The target is a bacterial DinB superfamily protein, with this sequence: MKNIFTSKDKLEILNRIKNLTPNSKKQWGKMTVNEMVCHCTDQIRVALGEIETKQTGNILSRTIAKQLVLLGLPAPKGKIKTFPEIDLALGAGTKPASFEKDIQELKRIIEELTQKKDKFLWAEHSVFGKLNRKQWGRLVYIHLNHHLTQFSV

The starting design is an 88-residue minibinder: SLRELQRVLDELWDVVQEMMREMERRPGIPQEMRDLVYELRELLRSLRRGLARHSEDDFPRDAIERGIRELRGGIEELKRMFREAKRQ

Modelled complex:
């Protein structure tokens, strides 16, 4: 399964980011490309503990729903949502500055993320609870892949 | 293995069915516990349907083994919570 911590999958993601332009067209959803770039950066900041999130999960989310998502299986509709703390639809999250600046920040945070070692103290996921380095790397890849695909890259 | 994961899901399905039968017999079980059992049933349906579309080669063995461990742990915790809910 793909994971942002592998050199191959990191390179794949970075190459897809290179293909984004200010005029990239979304396939679905309401975000602009610049908003999507900021949103992806914010999700990584959550993993790094730079943005705090409220714990909202239950025993089912921390066990069963977590494994369903980490395996890449379809979740029940509406079960996996953006953290409210980074959700642009709720007026939260990092607002776009310029396309070039926001792209450089996303690349920078991916580099910072992938330099973290096994001993790094990862944030707890608001829904899934404790995640180790490999599980966070899986979740970050899934999220990046989703939004890059959303913009046809 | 994927077959072992499917067996664990079948076991959890049976646990859910028994809990639902007990909730019919015990009107004192809190609504929060009833809601949790119903949510679990829907998650299990989704997971079983999703896995049925896949083969052993679709998943790394270490991911399957972690999934089994987490599901077994979740089963035991759910049983404990349900026993507590029955005591009122």

Every structure and binding effect that follows is predicted by computation, and none is measured.

The first mutant is R66W, in the binder's third helix, where the arginine sits near another positive charge, the target's K134. Introduced into this binder, R66W is predicted to be a large setback for binding. The mutant has no reliable placement on the target. Removing a charge repulsion sounds helpful, but tryptophan may be too bulky for this spot. The starting design remains the running best.

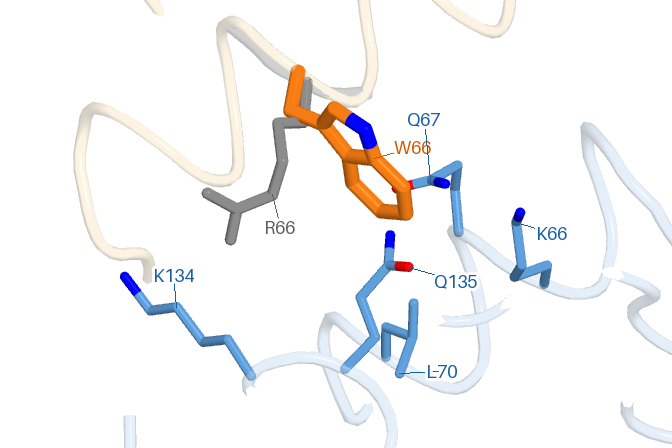
R66W is overlaid on the earlier pose near target K66, Q67, K134 and Q135, with the old side chain gray, the new one orange and target residues blue. Only one of the repeated predictions is pictured each time, with dashes for its possible hydrogen bonds; the text follows the consensus of the predictions, so the two can differ.

Next comes P60V, in the binder loop between the second and third helices, where proline rests against the target's M1. P60V is predicted to weaken binding sharply. No dependable pose emerges. Proline restricts the backbone, so one possibility is that the loop needs that restraint to hold its shape.

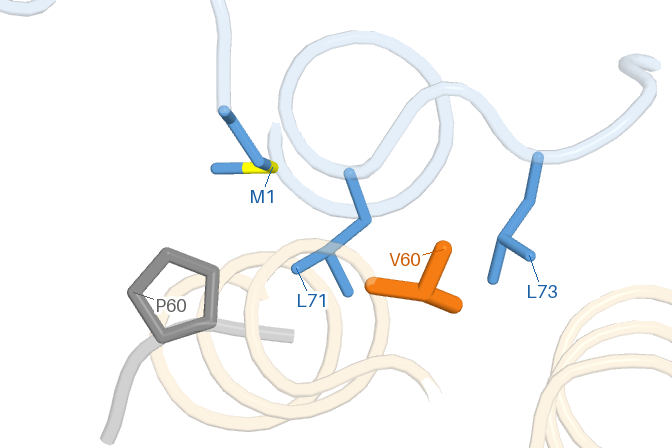
P60V is laid onto the earlier pose beside target M1, L71 and L73.

P60Y puts an aromatic ring at the same position, again replacing the proline that touches target M1. Against the running best, P60Y is predicted to make a poorer binder. Its placement is uncertain too. The loss is milder than with valine, but a broader side chain apparently cannot replace what proline supplies.

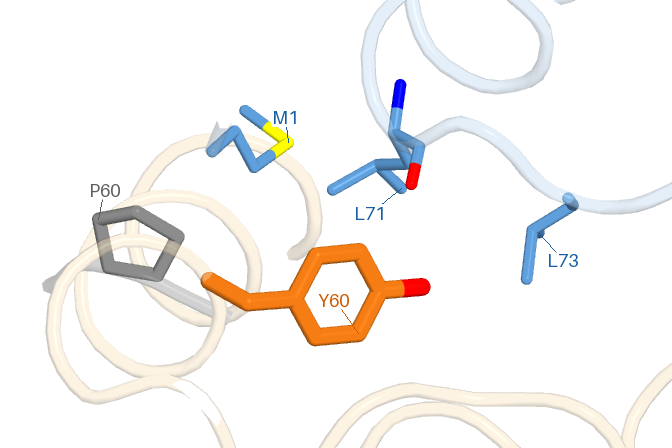
P60Y is shown with target M1, L71 and L73.

Now we move to the binder's second helix for S46E, where serine lies against the target's P76. Our model estimates that S46E diminishes binding. We have no trustworthy contacts to inspect, though a negative carboxylate is plausibly a poor neighbour for a nonpolar proline ring.

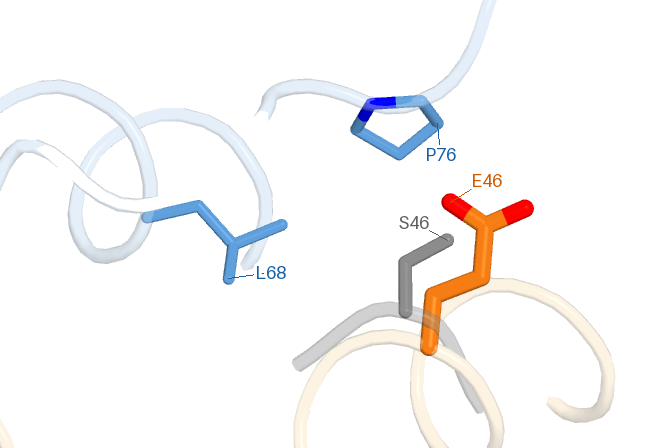
S46E is shown with target L68 and P76.

The next mutant pairs P60V with R66T, replacing both the proline on target M1 and the arginine near target K134. Relative to the running best, the pair is expected to bind worse. Again the complex is poorly defined. The drop is smaller than for P60V alone, which suggests that threonine recovers some ground, perhaps by removing the repulsion without adding bulk.

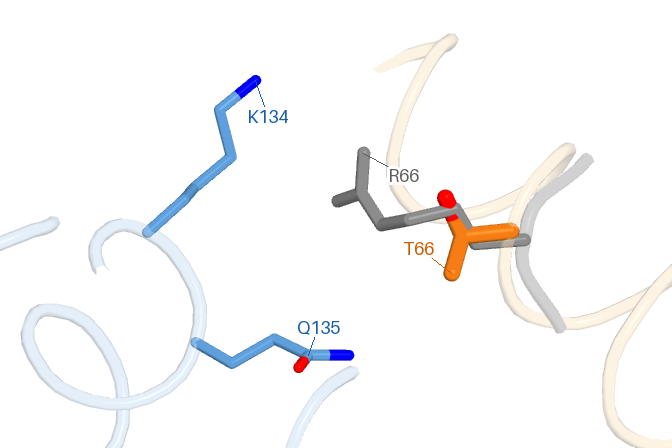
R66T is shown with target K134 and Q135.

S46A returns to the binder serine beside target P76 and removes its hydroxyl. The predicted affinity conferred by S46A exceeds that of the running best. Alanine touches target L68 as well as P76. Elsewhere, binder R66 reaches target Q135, and binder L71 reaches target T63 and Q67. Alanine favors a helix and presents a nonpolar surface, and either property could help it settle here. S46A is carried forward.

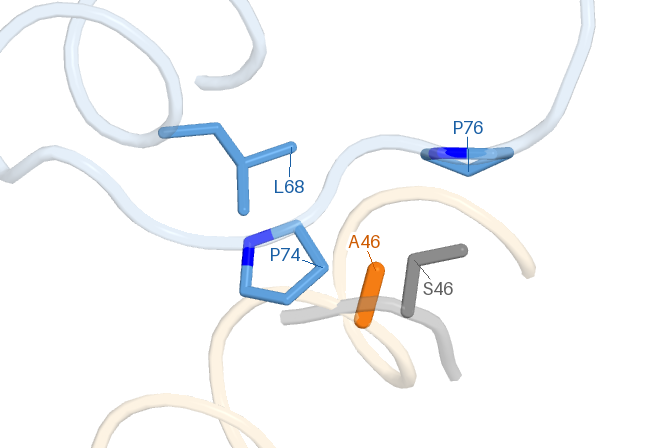
S46A is shown with target L68, P74 and P76.

On that background comes H54V, at a binder loop histidine that only grazes the target's L73. Introduced into this binder, H54V is a predicted setback for binding. Valine makes the same marginal contact, while binder F59 gains target M1 and binder R66 loses target Q135. These shifts do not clearly explain the result, and the histidine stays.

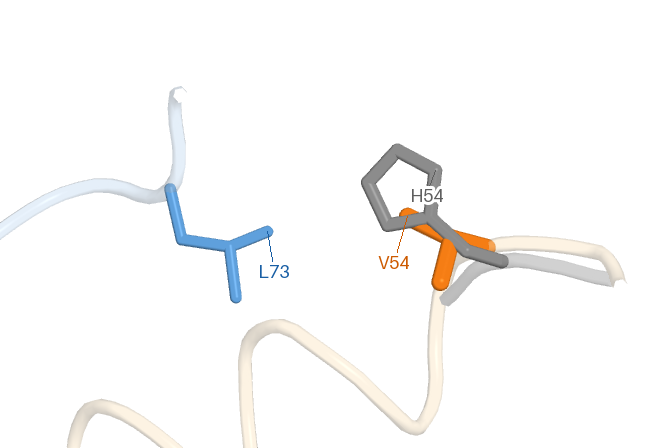
H54V is shown beside target L73.

Now take L40K and I64H together. The binder's L40, in the second helix, sits against target L60 and I64, while the binder's own I64, in the third helix, has no lasting contact with the target. The pair is predicted to weaken binding severely. No convincing complex forms. Lysine would bring a charge to a greasy patch, and histidine might disturb the binder's internal packing, but we cannot separate their effects.

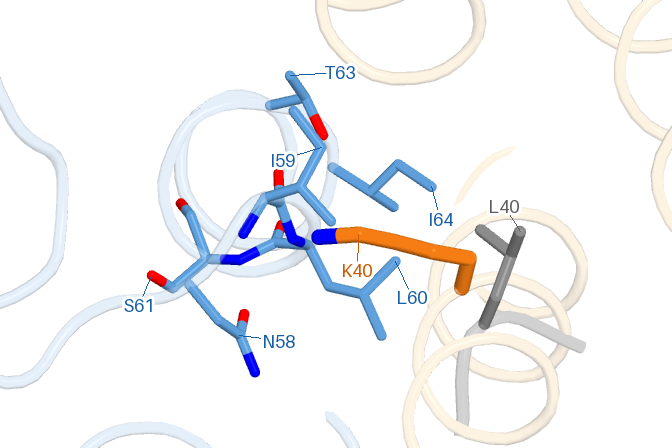
L40K is overlaid on the earlier pose among target residues including I59, L60, T63 and I64.

With P60F, phenylalanine replaces the binder's loop proline next to target M1. Against the running best, P60F is predicted to make a far poorer binder. Its position on the target is unresolved. Valine, tyrosine and phenylalanine can all offer nonpolar contact, so their shared failure points toward proline's backbone geometry as the feature that matters.

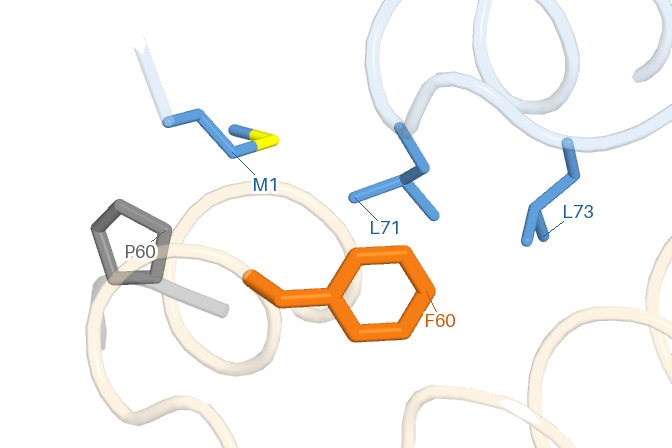
P60F is laid onto the earlier pose beside target M1, L71 and L73.

L40A shortens the second-helix leucine that touches target L60 and I64. Our model estimates that L40A boosts binding greatly. Alanine keeps target L60 and gives up I64. Meanwhile binder L43 gains target A65, and binder L71 loses target T63. Losing a contact, then, need not be a cost. Leucine may crowd this spot, with alanine letting the helix seat more comfortably. The running best now carries S46A and L40A.

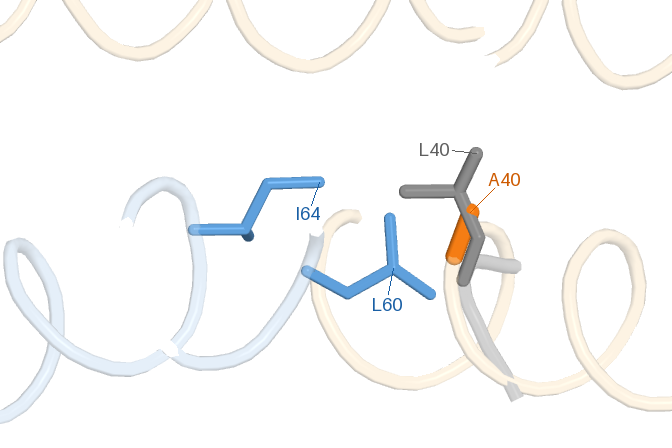
L40A is shown with target L60 and I64.

E42D, in the same binder helix, shortens a glutamate that just brushes target P76. Relative to the running best, this mutant is expected to bind about the same. Aspartate keeps both the charge and the faint contact, so the target probably sees little difference. The substitution is not kept.

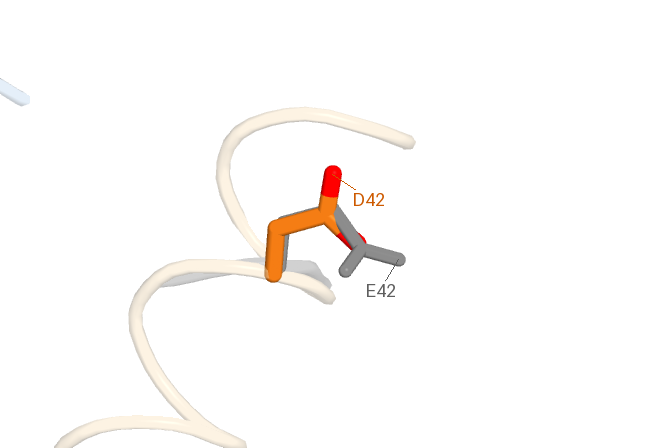
E42D is shown with no target residue close enough to be drawn.

F59I replaces a binder loop phenylalanine that lies against target M1 and L71. The computed affinity conferred by F59I roughly equals that of the running best. Isoleucine holds target L71 but loses M1, which now forms a backbone hydrogen bond with binder D58. Binder L47 also meets target Q67, and binder R66 hydrogen-bonds to target Q135. The gains and the loss may cancel, and F59 stays.

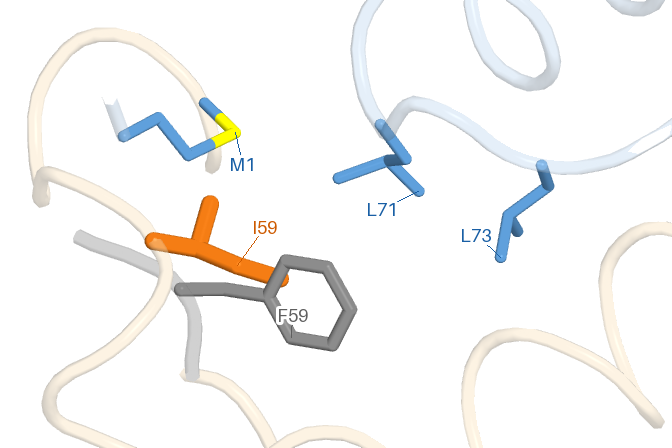
F59I is shown with target M1, L71 and L73.

L78K changes a leucine in the binder's third helix that makes no consistent contact with the target. Introduced into this binder, L78K is a major setback for predicted binding. The mutant cannot be placed with any certainty. This leucine may help hold the binder's helices together, in which case a charge here would undermine the fold that presents the interface.

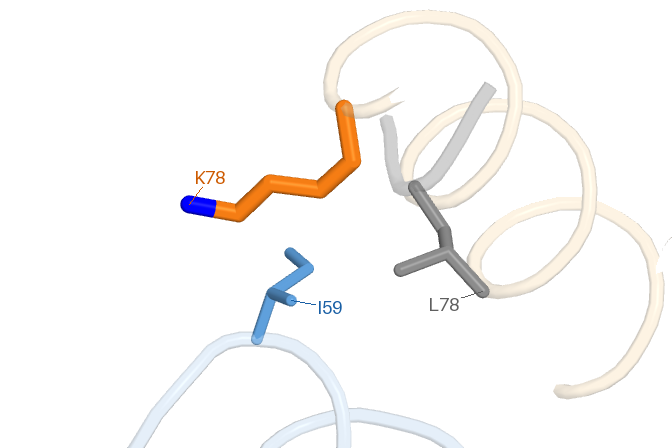
L78K is shown with target I59.

Next, D62Y and R66N arrive together in the third helix. Binder D62 forms a salt bridge with target K134, and binder R66 leans on target Q135. The pair is predicted to improve binding. Tyrosine hydrogen-bonds to target N3 and lies along K134, while asparagine hydrogen-bonds to target N132 and still touches Q135. Binder L12, L47 and L71 also gain contacts with target I64, Q67 and T63, respectively. The new hydrogen bonds and one less positive charge near the target's lysine may outweigh the lost salt bridge, though neither substitution can claim the credit alone. Both join the running best.

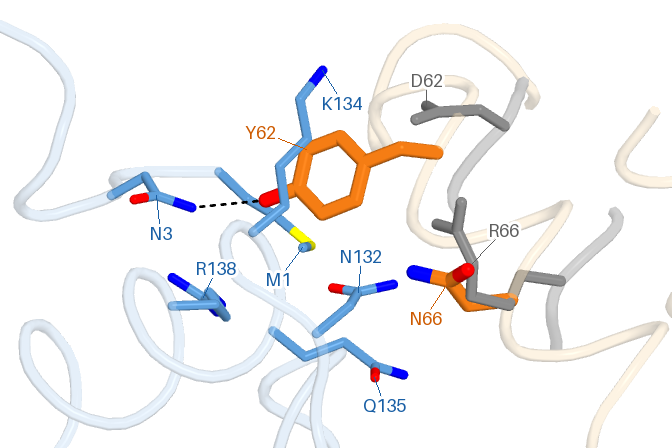
D62Y and R66N are shown with target M1, N3, N132, K134, Q135 and R138.

L47K and L51D alter the binder's second helix, where L47 touches target I64, Q67 and L68, and L51 touches target L73. Against the running best, the pair is predicted to make a much poorer binder. Lysine retains only target L68, and aspartate has no stable partner. Binder L43, L44 and A46 lose contact with target L60, I64 and L68, respectively, and new contacts from binder E39, A63 and E70 do not compensate. Charges probably suit this hydrophobic surface badly, though we cannot say which costs more.

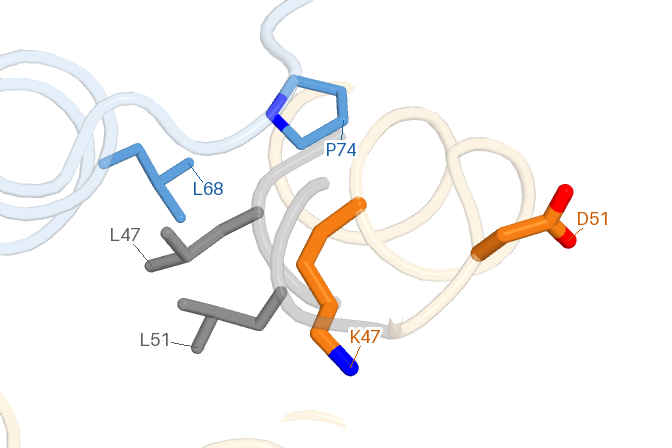
L47K and L51D are shown near target L68 and P74, with the old binder laid onto the new pose.

L12F enlarges a leucine in the binder's first helix that touches target I64. Our model estimates that L12F leaves binding essentially unchanged. Phenylalanine meets the same isoleucine, so either hydrophobic side chain seems to serve, and the leucine is retained.

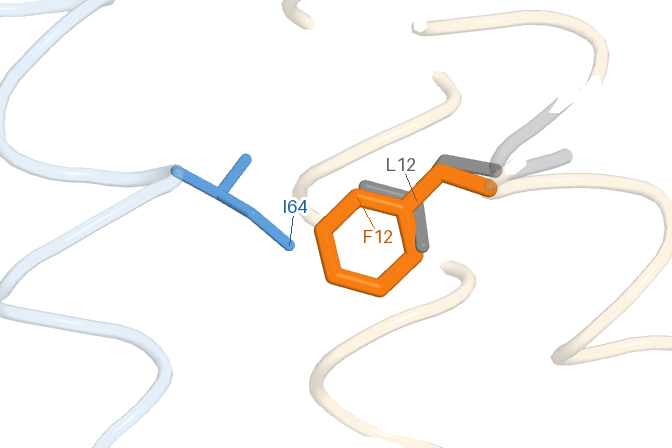
L12F is shown beside target I64.

A46K puts lysine in place of the second-helix alanine that sits against target L68 and P76. Relative to the running best, this mutant is predicted to bind about equally well. Lysine keeps both contacts, and binder E39 gains a salt bridge with target K79. Its hydrocarbon stem may stand in for alanine while its charged tip reaches solvent. That suggests glutamate's earlier trouble has more to do with its negative charge than its size, although the backgrounds differ. Alanine stays.

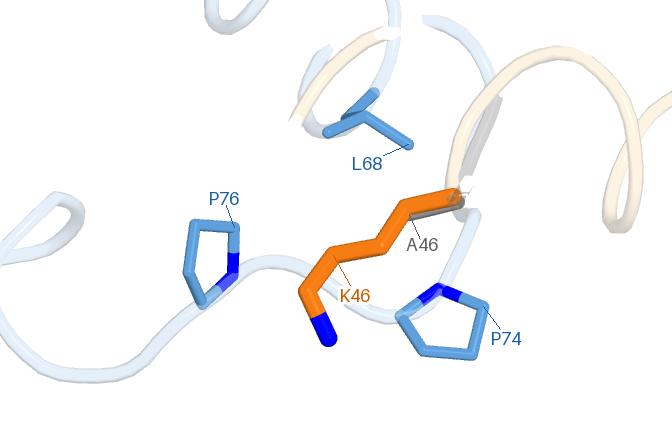
A46K is shown with target L68, P74 and P76.

The best design overall therefore carries L40A, S46A, D62Y and R66N. Its interface is modelled with confidence, and it is predicted to bind far better than the start. Here is its sequence: SLRELQRVLDELWDVVQEMMREMERRPGIPQEMRDLVYEARELLRALRRGLARHSEDDFPRYAIENGIRELRGGIEELKRMFREAKRQ

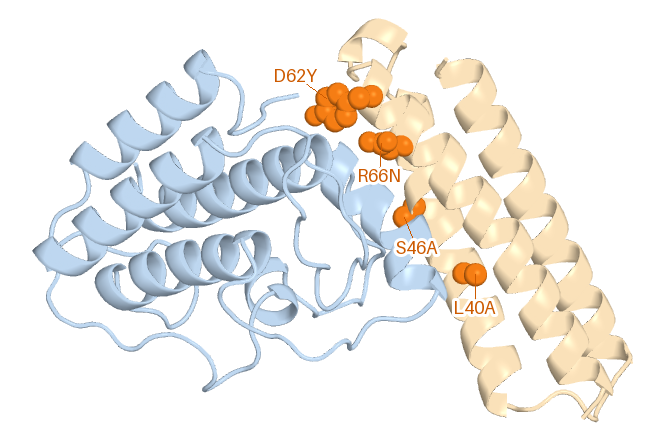
The whole final complex is shown with the target pale blue, the binder pale orange and the side chains that differ from the start as orange spheres.

So what does this target want from a binder? The predictions favor a largely nonpolar face against the target's I59, L60, I64, L68, L73 and P76. The binder's second helix supplies most of it through L36, L43, L44, L47 and L51, supported by L12, L71 and M81 on the other helices. Within that face, alanine is much preferred to leucine at position 40, and position 46 takes alanine or lysine, with serine and glutamate less favored. In the binder's loop, position 59 accepts phenylalanine or isoleucine against target L71, while position 60 calls for proline.

Along the binder's third helix, the predictions favor uncharged hydrogen-bonding side chains, Y62 and N66 as a pair, facing target N3, N132, K134 and Q135. In the final model, binder E70 adds a salt bridge to target K66 and hydrogen bonds to target Q67 and Q135. The changes they argue against in the binder are tryptophan at 66, valine at 54, charges at 47 and 51 together, L40K combined with I64H, and lysine at 78, where leucine appears to matter even without a steady hold on the target.